# Fitting a helical minibinder to a plant DUF952 protein

This site on a DUF952 domain-containing protein from Pentapetalae poses a mixed chemical problem. Greasy side chains lie among histidines, serines and charged groups, so a binder has to cover nonpolar surface while giving partners to the polar atoms it takes out of water.

Target sequence: MSELVYRISTAKEWEELQSNGSSFGGDLDKSSAFIHLSKLDQVRSTLENFFLNSKEELYLLQIDAKKLGDGLVYEIVDGKNSFPHFYGPSRSFVPLPLDAVTKAEKLTLTDGRFSCSLLD

Starting minibinder, 76 residues: GSERVYRQIEALFRELKRAAEAGDDPERVVELWDELDPLFFRFFAMDDIVEEQRREARQMRIYSVYAYMKFSNQLN

Predicted structure:
């Protein structure tokens, strides 16, 4: 059984991922030196807490954790909550590979609530 | 050396954590992140980092980025 993790991506980042075969993510991924991911049950709260005021279109990328291998690390971020993070070897900063993405769905925002089929 | 930058990070992180836990001044969290971000970049680029301090600085950076994301979203 393959574990799934999720990337909340801007349309620009998703276009770059498709064009280049990989993406270093956005400014905060670069500042933290890892790719920020979410568990499925964290996606809605992450969208509400961190992306509600985004001016860009967003996509939810479904990712096969097996393709990330040992680079996928769950880390406590605030003393309590654990989030999946993607690293390269020795906690290096490496790009998220396109071939790990199993689905990509555009997120729509209606009355303060994000939706797409992956969140149903 | 890296020890001096590490101590600067520690001092600012203590303030950031206190502000984030209090939660009543999101602008302060953002200000502290703006100071911390370049210090993290400088620290991790150095070649004399003590391994324990590298691990601790990584944890401080993780906390700080998530605090920054949360509180910057409240200002928009």
């Amino acid at each position: 059984m393959s574990e799934l993790v999720y990337r909340i991506s801007t349309a620009k980042e998703w276009e770059e991922l498709q064009s280049n075969g990989s993406s270093f993510g956005g400014d905060l991924d670069k500042s933290s030196a890892f790719i920020h991911l979410s568990k499925l049950d964290q996606v809605r709260s992450t969208l509400e807490n961190f992306f509600l005021n985004s001016k860009e279109e967003l996509y939810l990328l479904q990712i096969d954790a097996k393709k990330l291998g040992d680079g996928l690390v769950y880390e406590i971020v605030d003393g309590k909550n654990s989030f999946p993070h993607f690293y390269g070897p020795s906690r290096s900063f490496v790009p998220l590979p396109l071939d790990a993405v199993t689905k990509a769905e555009k997120l729509t925002l209606t009355d303060g609530r994000f939706s797409c089929s992956l969140l149903d | 050396g890296s020890e001096r930058v590490y101590r600067q990070i520690e001092a600012l992180f203590r303030e950031l954590k206190r502000a984030a836990e209090a939660g009543d001044d999101p602008e302060r969290v953002v200000e502290l992140w703006d100071e911390l971000d370049p210090l993290f970049f400088r620290f991790f680029a150095m070649d004399d980092i003590v391994e324990e301090q590298r691990r601790e600085a990584r944890q401080m950076r993780i906390y700080s980025v998530y605090a920054y994301m949360k509180f910057s979203n409240q200002l928009n």

All structures and binding effects here come from computation, not experiment. Each variant is built on the best design so far and compared with it. Target residues are always labelled as such; the rest belong to the binder.

## Along helix 3

I62R+N73Y is predicted to weaken binding severely. Both positions lie on helix 3, the main contact helix. I62 rests against target F34, E75 and V77, while N73 hydrogen-bonds to the backbone of target N49. The variant has no reliable pose, so its contacts are unknown. A charge in a largely greasy spot could be costly, but so could the bulky tyrosine.

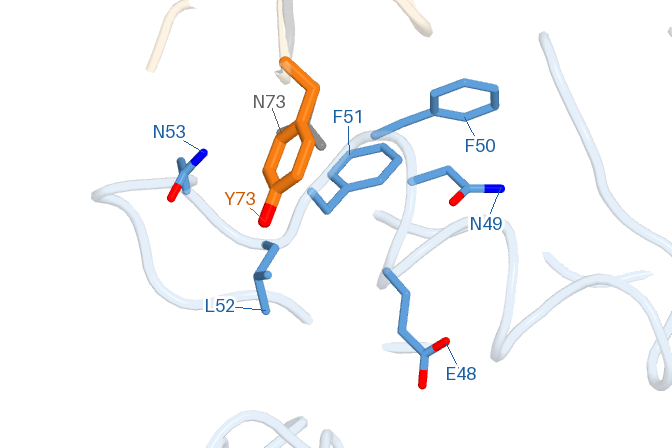
N73Y laid onto the earlier design's pose, with the old side chain in gray, the new one in orange and target residues E48 to N53 in blue. Throughout, dashed lines are the polar contacts of just the one model drawn; some don't hold up in repeat predictions, and the text doesn't count them.

R58H+V65S is predicted to strengthen binding. R58 sits near the like charge of target R91, whereas histidine hydrogen-bonds to target E75, Y87 and R91. Serine at 65 trades valine's contact with target S32 for one with target L28, and takes over from Y66 in hydrogen-bonding to target H36. Less repulsion and better polar pairing may both help. This becomes the best design so far.

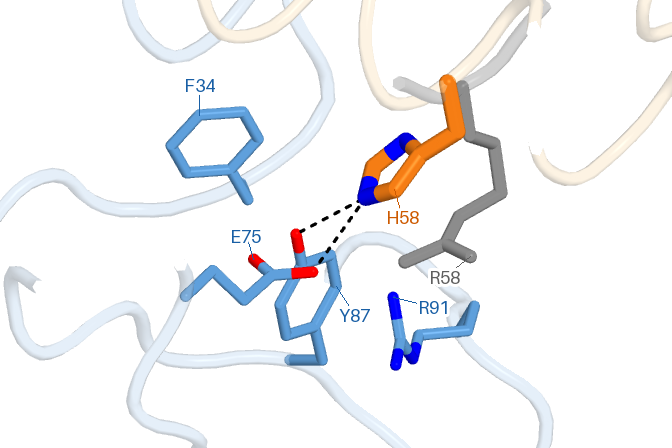
R58H beside target F34, E75, Y87 and R91.

With R61M+Y66R, the complex is predicted to be greatly destabilized. R61 donates a hydrogen bond to the backbone of target S32, which methionine's side chain cannot do. Y66 nestles among target H36, F50, V77, F83 and H85, probably poor surroundings for a positive charge. No dependable pose emerges, and either swap could be responsible.

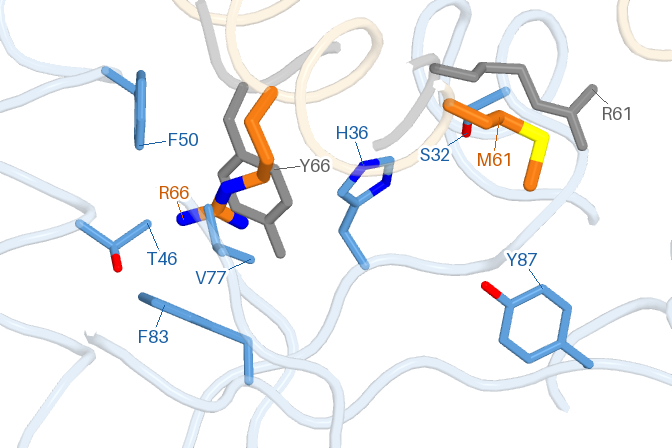
Y66R and R61M with target residues including S32, H36, F50 and F83.

R55E+Y68V is predicted to boost binding. R55 has no steady partner, but glutamate there forms a salt bridge with target R91. Valine at 68 keeps tyrosine's contact with target L28 using a smaller side chain. The new charge pair is the more obvious explanation, though the swaps are not separated. Both carry forward.

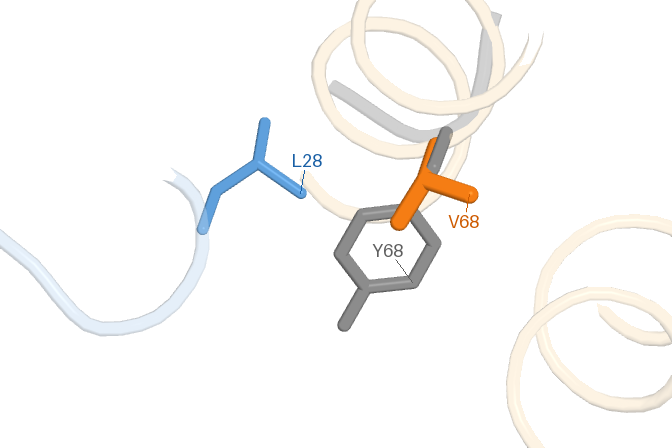
Y68V next to target L28.

The prediction for E55R+K70Y is diminished binding. Restoring arginine removes the salt bridge to target R91. Farther along helix 3, tyrosine keeps lysine's contact with target F50 and adds target N49. That extra coverage apparently fails to repay the lost charge pair, and the tyrosine may have a cost of its own.

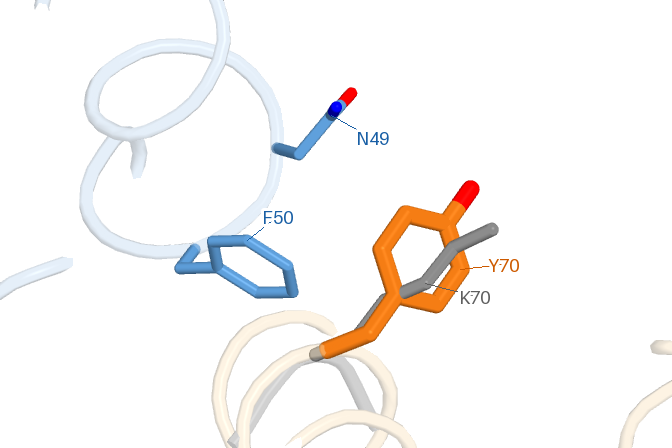
K70Y beside target N49 and F50.

R61K+N73Y is predicted to weaken binding. Lysine preserves the hydrogen bond to target S32 but lies less snugly against it. N73 now hydrogen-bonds to the backbone of target F50, L52 and N53; tyrosine reaches target F50, F51 and S54 without those side-chain bonds. N76 also loses hold of target N53. This target loop seems to suit a compact amide, although R61K may share the blame.

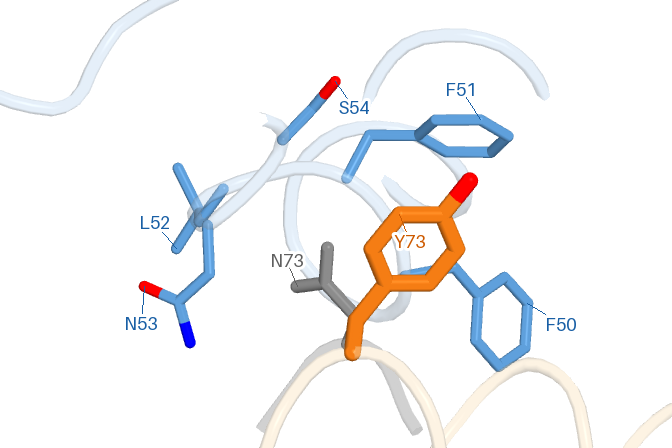
N73Y along target residues F50 to S54.

On its own, K70D is predicted to destabilize the complex sharply. Aspartate still touches target F50, as lysine does, but M69 and N73 lose target F51, and N73 loses its bond to the backbone of target F50. A short carboxylate is plausibly a poor neighbor for an aromatic ring, and aspartate's low helix propensity may unsettle this end of helix 3.

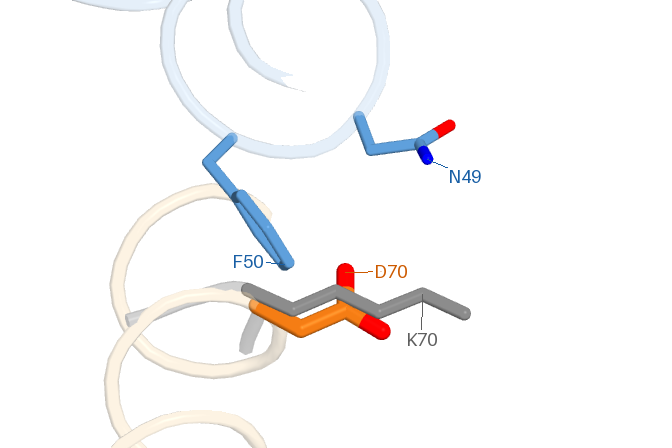
K70D with target N49 and F50.

Y63F+Y66S is predicted to diminish binding greatly. Y63 only grazes target V77, whereas Y66 fills the ring-lined pocket and hydrogen-bonds to target H85. Serine would leave much of that space empty, making it the likelier culprit. The variant cannot be placed with confidence, so this inference rests on the old contacts.

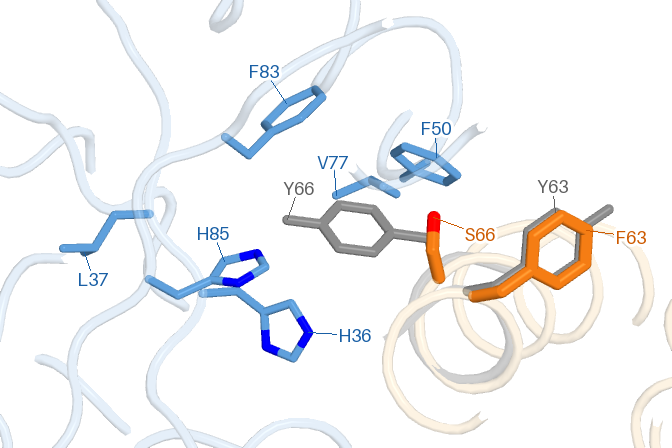
Y66S and Y63F with target residues including H36, F50, V77, F83 and H85.

## The edges of the interface

H58S is predicted to weaken binding. Serine at this helix 3 position only brushes target R91, giving up histidine's hydrogen bonds to target E75 and Y87. The salt bridge between E55 and target R91 disappears too. A ring at 58 may help hold that arginine where E55 can reach it.

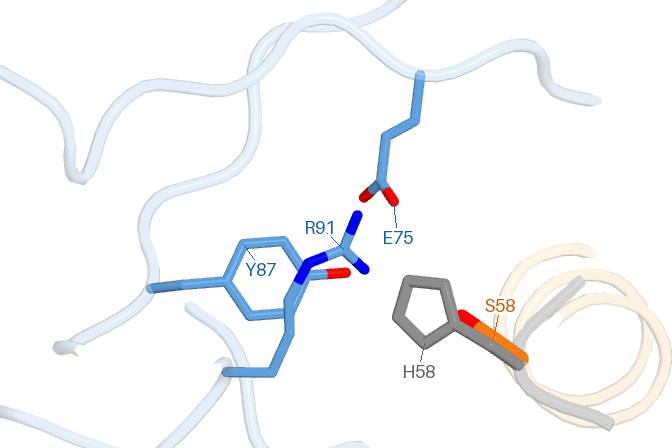
H58S near target E75, Y87 and R91.

N76L leaves predicted binding essentially unchanged. At the binder's C-terminal tip, leucine still touches target N53 but loses asparagine's hydrogen bond to its backbone, while N73 gains a bond to target S54. The terminal bond appears dispensable or easily offset. The best design so far keeps N76.

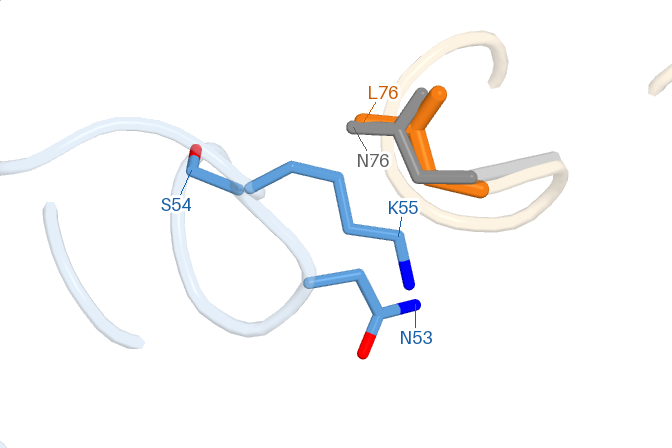
N76L beside target N53, S54 and K55.

D37A, on helix 2, is predicted to stabilize the complex. Both side chains make only glancing contact with target S31, so their own contacts explain little. Nearby W33, however, gains contact with target L28 and a hydrogen bond to target S31. Removing the carboxylate may let the tryptophan settle, and alanine also favors a helix. The swap is kept.

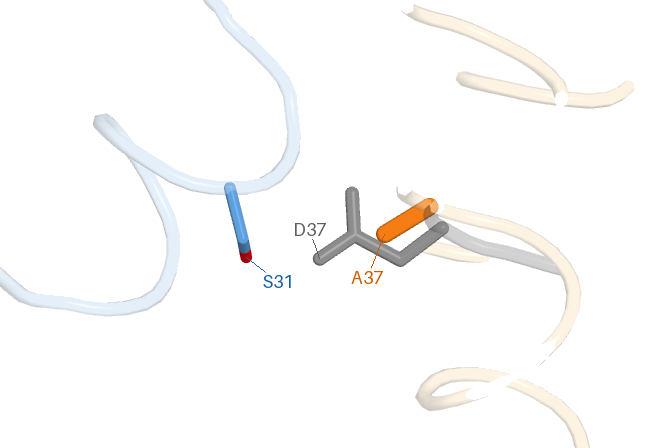
D37A next to target S31.

## The middle of helix 3

H58F+Y66E is predicted to diminish binding. Phenylalanine leans on target R91 but cannot hydrogen-bond to target E75 or Y87. Glutamate at 66 retains target V77, F83 and the bond to target H85, yet loses target H36 and F50. Neighboring I62, M69 and K70 shed contacts as well. Lost polar pairing and a less filled pocket could both contribute.

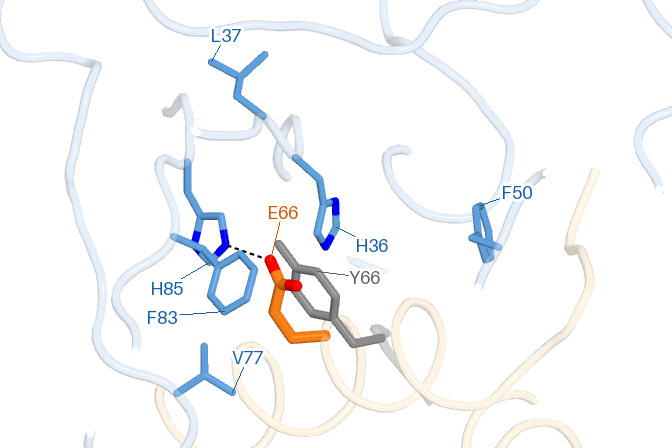
Y66E among target H36, L37, F50, V77, F83 and H85.

R61P+Y63F is predicted to destabilize the complex drastically. Proline removes arginine's bond to the backbone of target S32 and, lacking an amide hydrogen, tends to disrupt a helix. Y63 has no steady target contact in the best design so far, so suspicion falls mainly on proline, though there is no trustworthy pose to check.

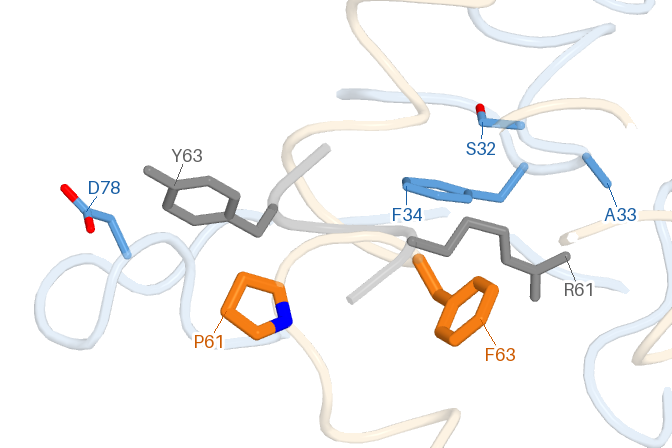
R61P and Y63F laid onto the earlier design's pose, with target S32, A33, F34 and D78.

## Helix 2 and the flanks of helix 3

For W33S+N73V, the prediction is much weaker binding. Tryptophan on helix 2 covers target L28, S31 and S32, while serine scarcely reaches target S31. Valine at 73 touches target F50 but has no amide to bond with the target's backbone. Separate regions lose their grip together, so the cost cannot be divided between them.

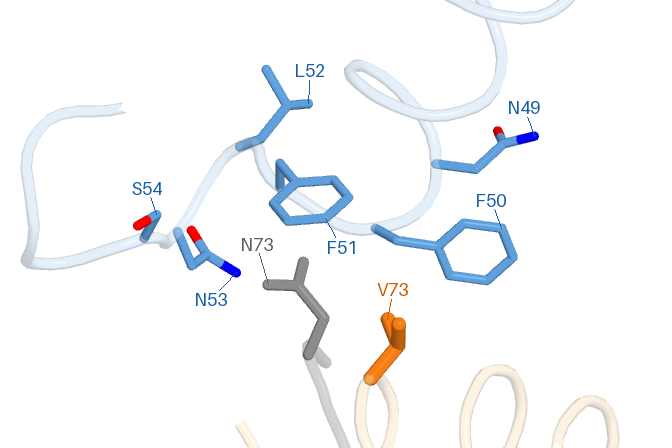
N73V along target residues N49 to S54.

F41A+H58Y is predicted to make little difference to binding. Alanine on helix 2 gives up phenylalanine's contacts with target S31 and A33. Tyrosine at 58 loses the bonds to target E75 and Y87 but stays against target R91, and the E55 salt bridge survives. Unless the swaps offset each other, a ring at 58 may matter more than histidine's particular bonds. Neither is adopted.

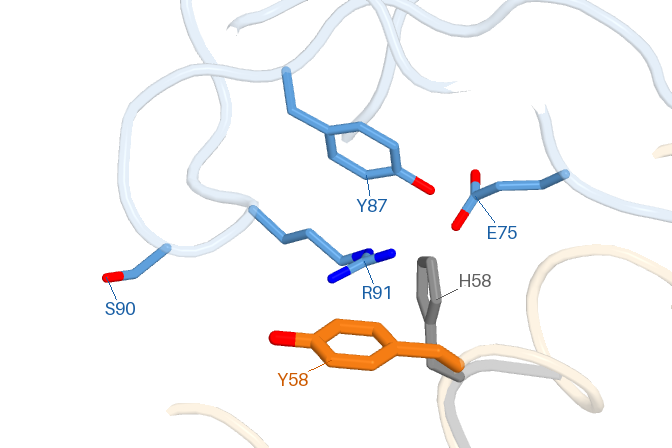
H58Y with target E75, Y87, S90 and R91.

H58E+N76Y is predicted to weaken binding. Glutamate at 58 forms a salt bridge with target R91, but E55 loses its own, and histidine's hydrogen bonds are gone. The terminal tyrosine only skims target N53 and K55, without asparagine's backbone bond. The added acid seems merely to move the charge pair, though either swap may account for the decline.

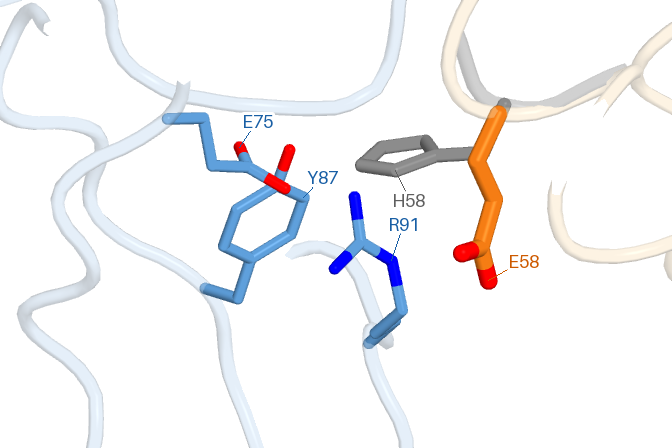
H58E beside target E75, Y87 and R91.

With F41Y, predicted binding holds steady. The ring keeps its contacts with target S31 and A33, and the new hydroxyl bonds to the backbone of target K30. Such a bond may do little more than replace one with water. F41 stays.

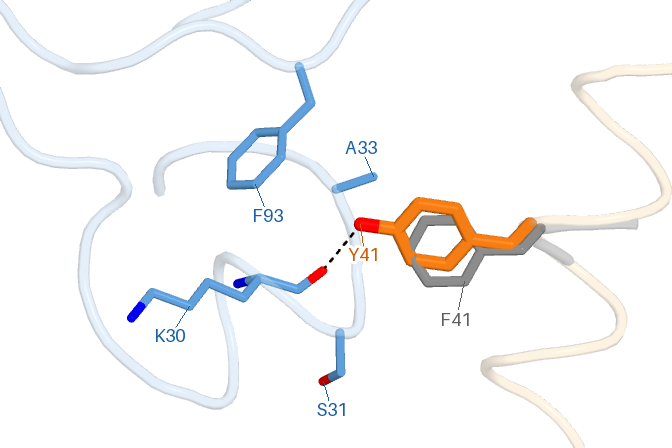
F41Y near target K30, S31, A33 and F93.

E55L+Y63Q is predicted to destabilize the complex. Leucine loses the salt bridge to target R91 and finds no steady partner. Glutamine at 63 makes faint contact with target V77, where tyrosine has no lasting one. Q59 gains a bond to the backbone of target I76, but M69 and N73 lose target F51. The missing charge pair is a plausible cause, echoing the variant containing E55R.

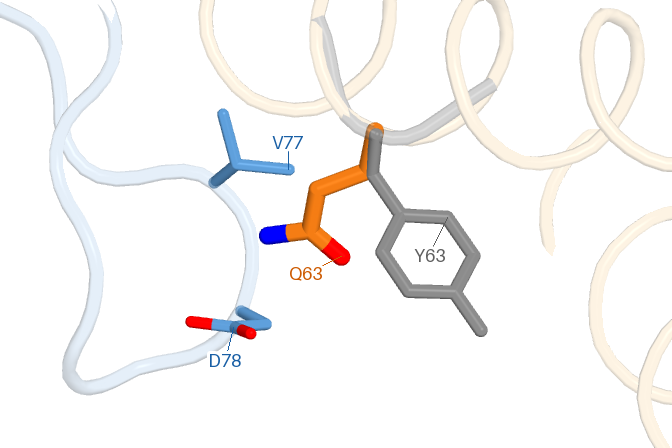
Y63Q beside target V77 and D78.

## The whole interface

The best design overall carries D37A+R55E+R58H+V65S+Y68V. It is predicted to bind far better than the starting design, with a confidently modelled interface.

Final sequence: GSERVYRQIEALFRELKRAAEAGDDPERVVELWDELAPLFFRFFAMDDIVEEQREEAHQMRIYSSYAVMKFSNQLN

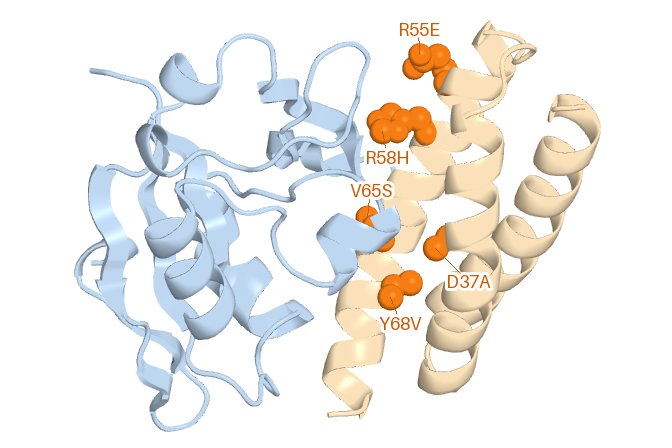
The final complex, with the target in pale blue, the binder in pale orange and side chains that differ from the start as orange spheres.

The predictions favor a largely nonpolar center on helix 3: I62 against target F34, Y66 filling the pocket beside target H85, and M69 spanning target L28 and F50. Around it they favor side chains that pair with polar atoms, namely R61 with the backbone of target S32, S65 with target H36, and N73 with the backbone around target L52. Target R91 appears best met by an acid at 55 and a polar ring such as histidine at 58. On helix 2, the preference is for a broad tryptophan at 33 with alanine at 37. Positions 41 and 76 look more forgiving.

Single swaps argue against aspartate at 37 or 70 and serine at 58. Paired swaps suggest, less firmly, avoiding positive charge near target R91, charged or small residues in the central pocket, proline within helix 3, and side chains at 73 that give up the bonds to the target's backbone.